Interviewer: The binder covers a largely helical surface on an HTH tetR-type domain-containing protein from Bowdeniella.

The target sequence is MRDALATTLDTLPFERITVVLLTKRAGVNRSTFYQHYATTSDLLIDLVNVRLDETGLAEFDPFELDISSEQPPEFVTKLTDFVESARPIYVSKLTTSAQNTLCVQFMAHLSSVFTHVLACRKPDYVSPLVFISAPALAGSITGPIWAWLQDPDPPAKEDMEGWLWKVIRLALRTRQERYMAREGCPGPVSLN

The starting 64-residue minibinder is SFEEVDRLYEEIKELLKKHRSEKEVELFERFYRVHRRNLSPEKMSKFFFSQYIHFKSAFKELEN

Predicted structure:
């Protein structure tokens, strides 16, 4: 069903895409759709979340990344690749209502992903602050991405990657410094 | 309100000028202009407050 929605959006505005059309193109009956989704908007949100997860955003290890490097890791470049490829559909095929729903759900999904990545990979280092810092990081990524989507003369992809990677590096530096301090290792990583 | 958002924007911008490059400040100003044209004050507040907390914490300027 997700692939049927993705291909249908190439030719039809989202407001014209019905459950009947999607299930026919996916080769499933309508009851199968309603077992998983209440609306076509729920399917759209799921499609976006799956594409985000495919970037590797939910899979990185915050303690194995080289945060002193200015080179963005693969999940950052895959994230900007996805956003860039989605921009024509976002601009031309989605209503304002659908755009607003995606914005809210994108931020909520990132908050959940970063809570998992920052808390669950090193559970002995779960700070109560993760429930503040993960949403803060999610908002710090979502805001610039939405500005990039809406800008009629957008910044270069490389500039967006640099911004996003620096925002992420700053969050990871603070976490790494706390880990190293508890282990008795001095010296914060310098970021340029 | 937009007044509250604009005040928060100026605080973040000053924080960025203190710690970040001129190119990064210019990018942040671009994000602000786009958001100001396209978003309600409530939605802008969510992004800018998140960014404020993030940068304030990251630059160790939050007071405990």
């Amino acid at each position: 069903m997700r692939d049927a929605l993705a291909t249908t959006l190439d030719t039809l505005p989202f407001e014209r895409i019905t459950v009947v059309l999607l299930t026919k193109r996916a080769g499933v009956n309508r009851s199968t759709f309603y077992q998983h989704y209440a609306t076509t908007s729920d399917l759209l949100i799921d499609l976006v979340n799956v594409r985000l997860d495919e970037t590797g955003l939910a899979e990185f290890d915050p303690f194995e990344l080289d945060i002193s490097s200015e080179q963005p890791p693969e999940f950052v470049t895959k994230l900007t690749d996805f956003v860039e490829s989605a921009r024509p559909i976002y601009v031309s095929k989605l209503t304002t209502s659908a755009q607003n729903t995606l914005c809210v759900q994108f931020m909520a999904h990132l908050s959940s992903v970063f809570t998992h990545v920052l808390a669950c990979r090193k559970p002995d280092y779960v700070s109560p602050l993760v429930f503040i810092s993960a949403p803060a990081l999610a908002g710090s990524i979502t805001g610039p991405i939405w500005a990039w989507l809406q800008d009629p003369d957008p910044p270069a992809k490389e500039d967006m990657e640099g911004w996003l990677w620096k925002v992420i590096r700053l969050a990871l530096r603070t976490r790494q410094e706390r880990y190293m301090a508890r282990e008795g290792c001095p010296g914060p990583v310098s970021l340029n | 309100s937009f007044e509250e958002v604009d005040r928060l924007y100026e605080e973040i911008k000053e924080l960025l000028k203190k710690h970040r490059s001129e190119k990064e400040v210019e990018l942040f100003e671009r994000f602000y202009r786009v958001h100001r044209r396209n978003l309600s004050p409530e939605k802008m507040s969510k992004f800018f407050f998140s960014q404020y907390i993030h940068f304030k914490s990251a630059f160790k300027e939050l007071e405990n």

What does that surface offer?

Designer: A hydrophobic stretch around the target's Trp163, Val167 and Leu170, small residues such as Gly143 and Ala147, and charged edges. The binder's second and third helices lie across it. All structures and binding effects here are predictions, not measurements.

Interviewer: Do H35V, F47H and S50Q together disrupt association with the target?

Designer: Yes, severely, the prediction says. Binder His35 originally hydrogen-bonds to the backbone of target Gly143, which valine cannot do. Binder Phe47 covers target Cys103 and Met107, while Ser50 sits against target Gly139, where glutamine may not fit. The variant has no reliable placement, so these are inferences.

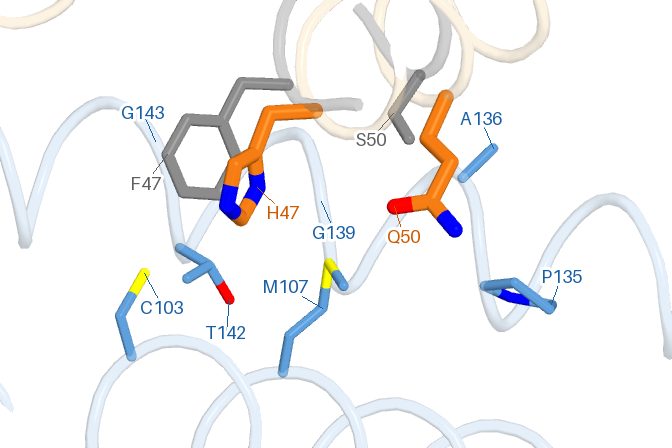
F47H and S50Q near target Cys103, Met107 and Gly139, with old side chains gray, new ones orange and target residues blue. Here and below, any dashes link polar atoms that lie close in one sampled model; the text follows the consensus of the predictions, so the two can differ.

Interviewer: What's your best estimate for R20Y with L27R: stronger, weaker or preserved binding?

Designer: Much weaker, by this estimate. The binder's loop residue Arg20 touches target Lys166, and its Leu27 rests against target Pro155 and Trp163. Putting charge into that greasy spot could be costly, though the new contacts are uncertain.

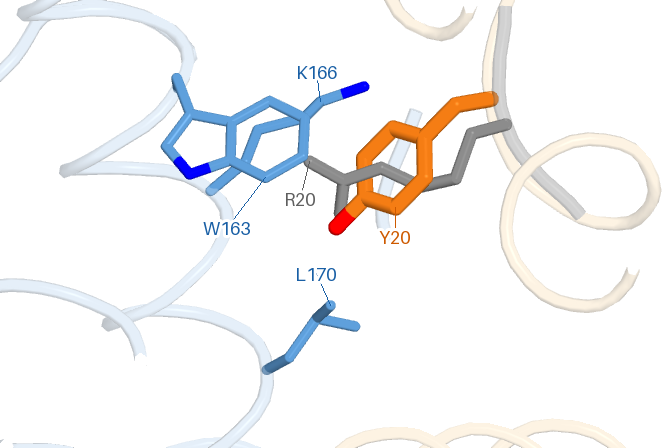
R20Y overlaid on the earlier pose, near target Trp163, Lys166 and Leu170.

Interviewer: How would H35K, S50N and F55Y change the interaction?

Designer: They would weaken it greatly in the model, leaving no dependable pose. Binder His35 and Ser50 lie close to target glycines, where longer side chains may struggle. Tyrosine adds a hydroxyl where binder Phe55 meets the target's nonpolar Val167 and Leu170.

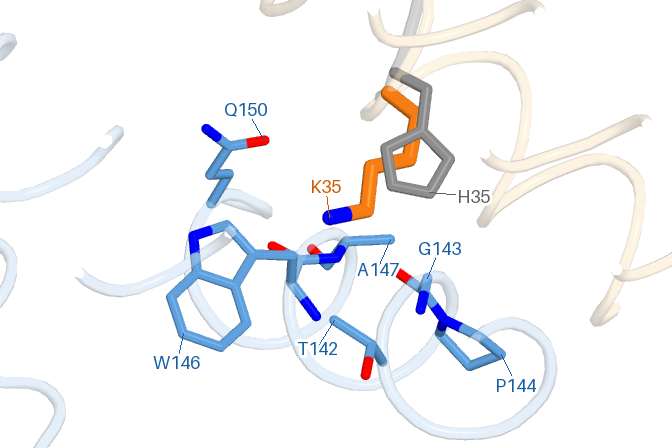
H35K overlaid on the earlier pose, near target Gly143, Trp146 and Ala147.

Interviewer: Do K23E, V34D and Q51M disrupt association?

Designer: Yes, the predicted disruption is large. Binder Lys23 pairs with target Asp159 and Val34 touches target Asp151, so both new acids might be repelled. Binder Gln51 contacts target Ser140, but with the complex unresolved, I can't judge methionine there.

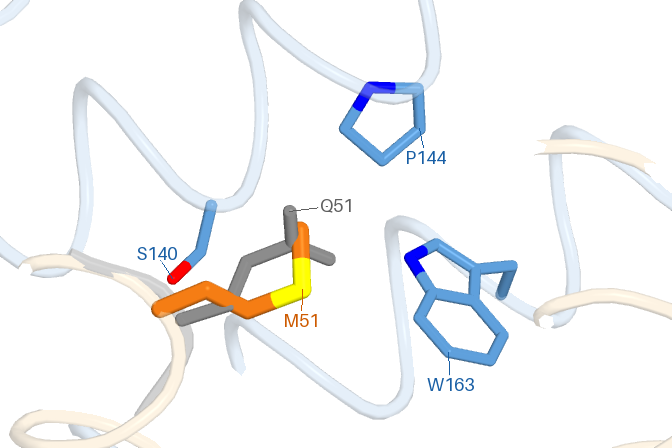
Q51M overlaid on the earlier pose, near target Ser140, Pro144 and Trp163.

Interviewer: Would you estimate that E24K with F31M strengthens, weakens or preserves binding?

Designer: Weakens it sharply, by this estimate. Binder Glu24 forms a salt bridge with target Lys166, which charge reversal would break. Methionine may also fill the space among target Pro144, Met160 and Trp163 less well than the binder's Phe31 ring. No trustworthy pose emerges to check either idea.

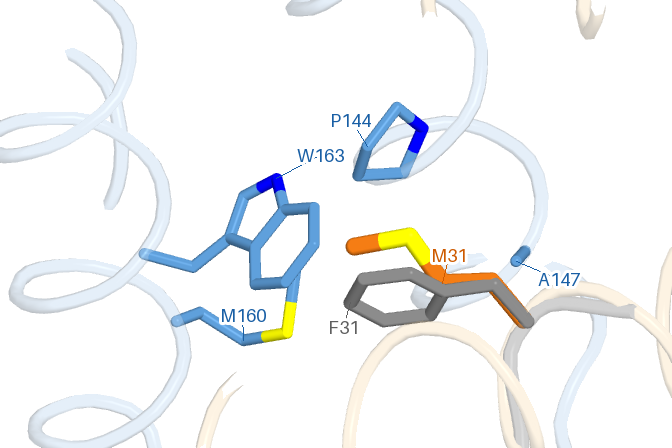
F31M overlaid on the earlier pose, near target Pro144, Met160 and Trp163.

Interviewer: How would K23F, K43I and F47Y change the interaction?

Designer: They are predicted to strengthen it greatly, making this the best design so far. Binder position 23 trades its salt bridge for ring contacts with target Trp163, Lys166, Val167 and Leu170, and binder Glu22 gains a salt bridge to target Arg173. On the third helix, Ile43 still touches target Asn100, and Tyr47 keeps phenylalanine's partners. Covering the hydrophobic stretch plausibly helps, but the mutations share the credit. All three carry forward.

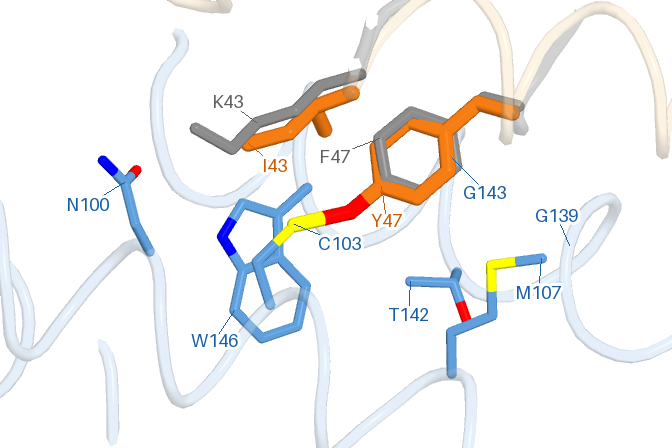
F47Y and K43I near target Asn100, Cys103 and Met107.

Interviewer: On that new background, do F23K, H35M and E61K disrupt association?

Designer: Yes, heavily, as modelled. Binder Lys23 regains target Asp159 but gives up the hydrophobic stretch. Binder Met35 touches target Gly143 and Trp146 without histidine's backbone hydrogen bonds. Binder Lys61 loses glutamate's hydrogen bond to target Thr174 and salt bridge to Arg178. Any of these losses could matter.

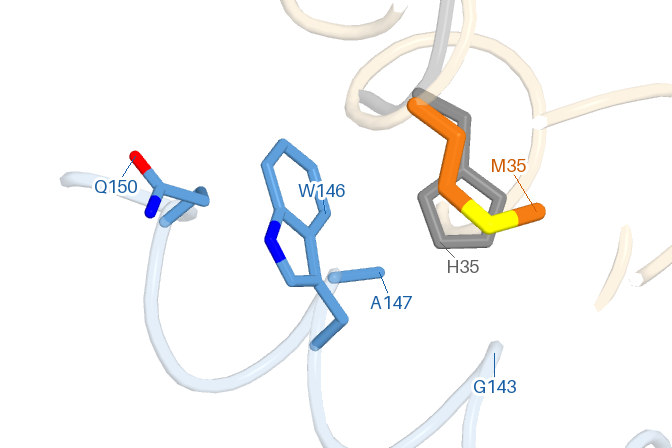
H35M near target Gly143, Trp146 and Ala147.

Interviewer: Your best estimate for E24V with I53V?

Designer: Far weaker binding, by this estimate, and the binder's position becomes uncertain. Valine cannot keep binder Glu24's salt bridge to target Lys166, and shortening binder Ile53 may loosen its contact with target Ala136.

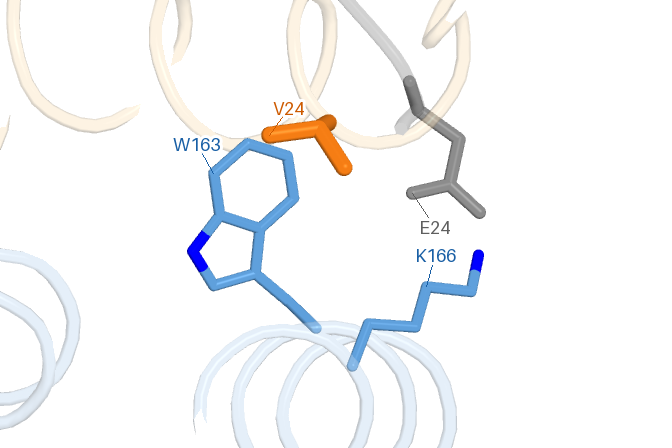
E24V overlaid on the earlier pose, near target Trp163 and Lys166.

Interviewer: How would I53S and F55I change the interaction?

Designer: They would weaken it considerably, according to the prediction. Both shrink third-helix side chains, which presumably uncovers target Ala136, Val167 and Leu170, although the model settles on no clear arrangement.

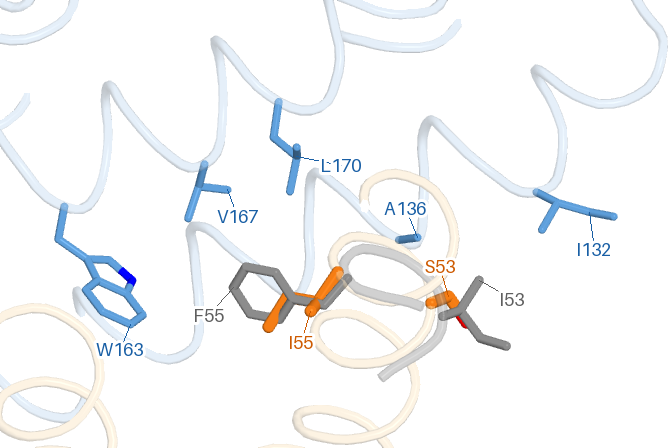
F55I and I53S overlaid on the earlier pose, near target Ala136, Val167 and Leu170.

Interviewer: Does L27A with L39I disrupt association?

Designer: Yes, a major disruption is predicted, without a credible pose. Alanine probably leaves a gap where binder Leu27 meets target Pro155 and Trp163. The binder's loop residue Leu39 only grazes target Gln150, so it is the less obvious suspect.

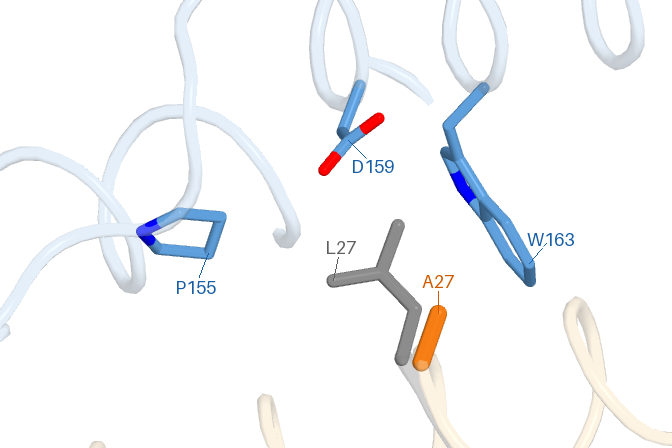
L27A overlaid on the earlier pose, near target Pro155 and Trp163.

Interviewer: Does F55I with L62I strengthen, weaken or preserve binding, by your estimate?

Designer: Weakens it greatly, by this estimate. Binder Phe55 lies against target Val167 and Leu170, and Leu62 against target Arg173, but neither isoleucine keeps a lasting contact. Binder His54 also loses its packing with target Val167. Isoleucine branches near the backbone and may suit this helix poorly.

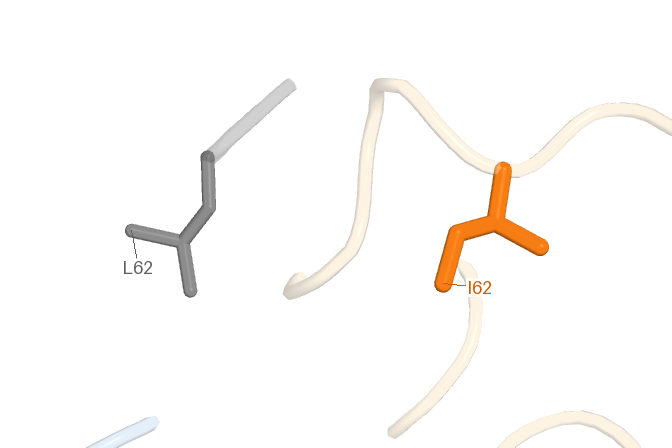
L62I with the old binder overlaid on the new pose, and no target residue close enough to draw.

Interviewer: How would F23I, R30I and H54I change the interaction?

Designer: They would weaken it drastically in the model. The binder gives up Phe23's ring, Arg30's salt bridge to target Asp151, and His54's hydrogen bond to the backbone of target Val167. The new pose is doubtful, but hydrophobicity alone seems a poor substitute.

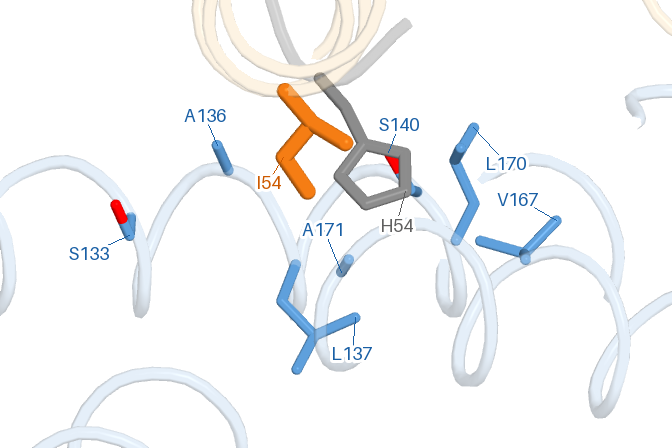
H54I near target Ala136, Ser140, Val167 and Ala171.

Interviewer: Does E22Y with R30L disrupt association?

Designer: Yes, profoundly, the prediction says, leaving the placement unclear. Both remove charges that pair across the interface: binder Glu22 with target Arg173, and binder Arg30 with target Asp151. Leucine also cannot supply arginine's hydrogen bond to the backbone of target Asp153.

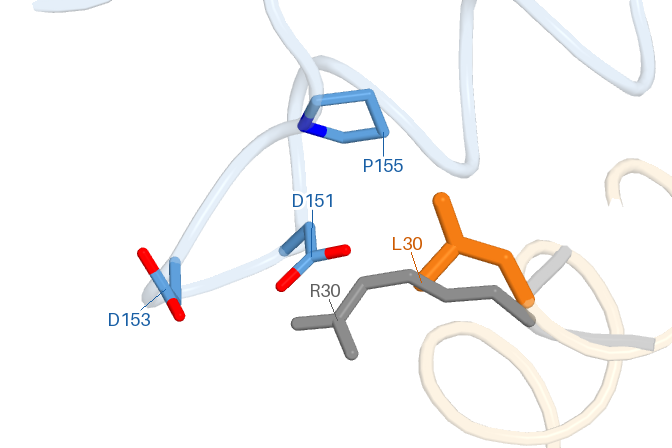
R30L overlaid on the earlier pose, near target Asp151, Asp153 and Pro155.

Interviewer: What's your estimate for R20F with Y47F?

Designer: Stronger binding, by this estimate, so both are kept in the best design so far. Binder Arg20 has no persistent contact by now, whereas Phe20 reaches target Trp163, Lys166 and Leu170. Binder Phe23 shifts toward target Asp159, and Glu22 loses its links. Binder Phe47 keeps tyrosine's partners and adds target Trp146. Either ring could explain the gain. Phe20's fit also suggests that L27R was the bigger problem when paired with R20Y.

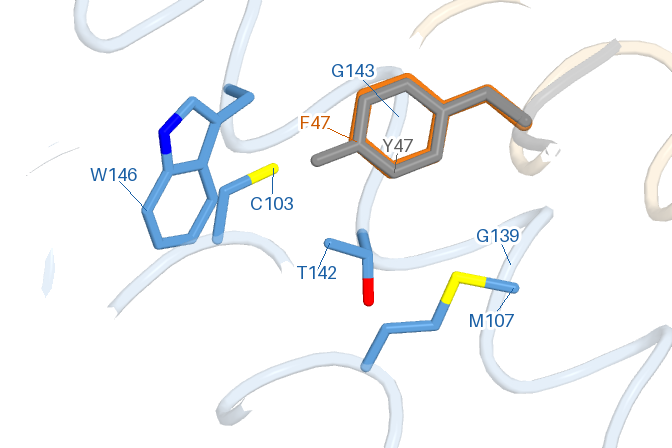
Y47F near target Cys103, Met107 and Trp146.

Interviewer: How would L39F and F47H change the interaction?

Designer: They would weaken it, as modelled. Binder Phe39 reaches target Cys103, Trp146 and Gln150, well beyond leucine's light touch. But binder His47 keeps only target Thr142 and Gly143, losing Cys103, Met107 and Trp146. A smaller, more polar ring probably suits that patch less well.

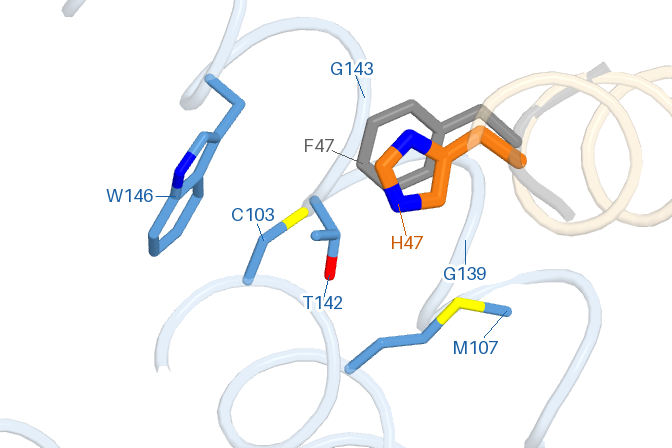
F47H near target Cys103, Met107, Thr142 and Trp146.

Interviewer: Which design comes out best overall?

Designer: The one carrying R20F, K23F and K43I, with Phe47 restored. It is predicted to bind far better than the start, with a well-defined interface.

Its sequence is SFEEVDRLYEEIKELLKKHFSEFEVELFERFYRVHRRNLSPEIMSKFFFSQYIHFKSAFKELEN

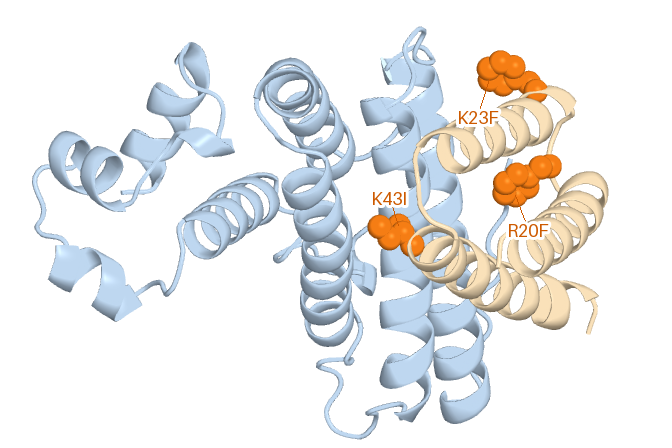
The whole final complex, with the target pale blue, the binder pale orange and side chains that differ from the start as orange spheres.

Interviewer: What does this target want from a binder?

Designer: The predictions favor aromatic and nonpolar coverage around the target's Trp163, Val167 and Leu170, supplied by binder Phe20, Leu27, Phe31 and Phe55, with Phe23 alongside. Binder position 47 suits phenylalanine or tyrosine against target Cys103 and Met107, and position 50 seems best kept small.

They also favor keeping specific polar partners: binder His35 and His54 for the target backbone, Glu24 for target Lys166, and Arg30 for target Asp151. Avoid shrinking the hydrophobic anchors, putting charge among them, or placing like charges face to face. Since every variant combines mutations, each single-position preference remains an inference.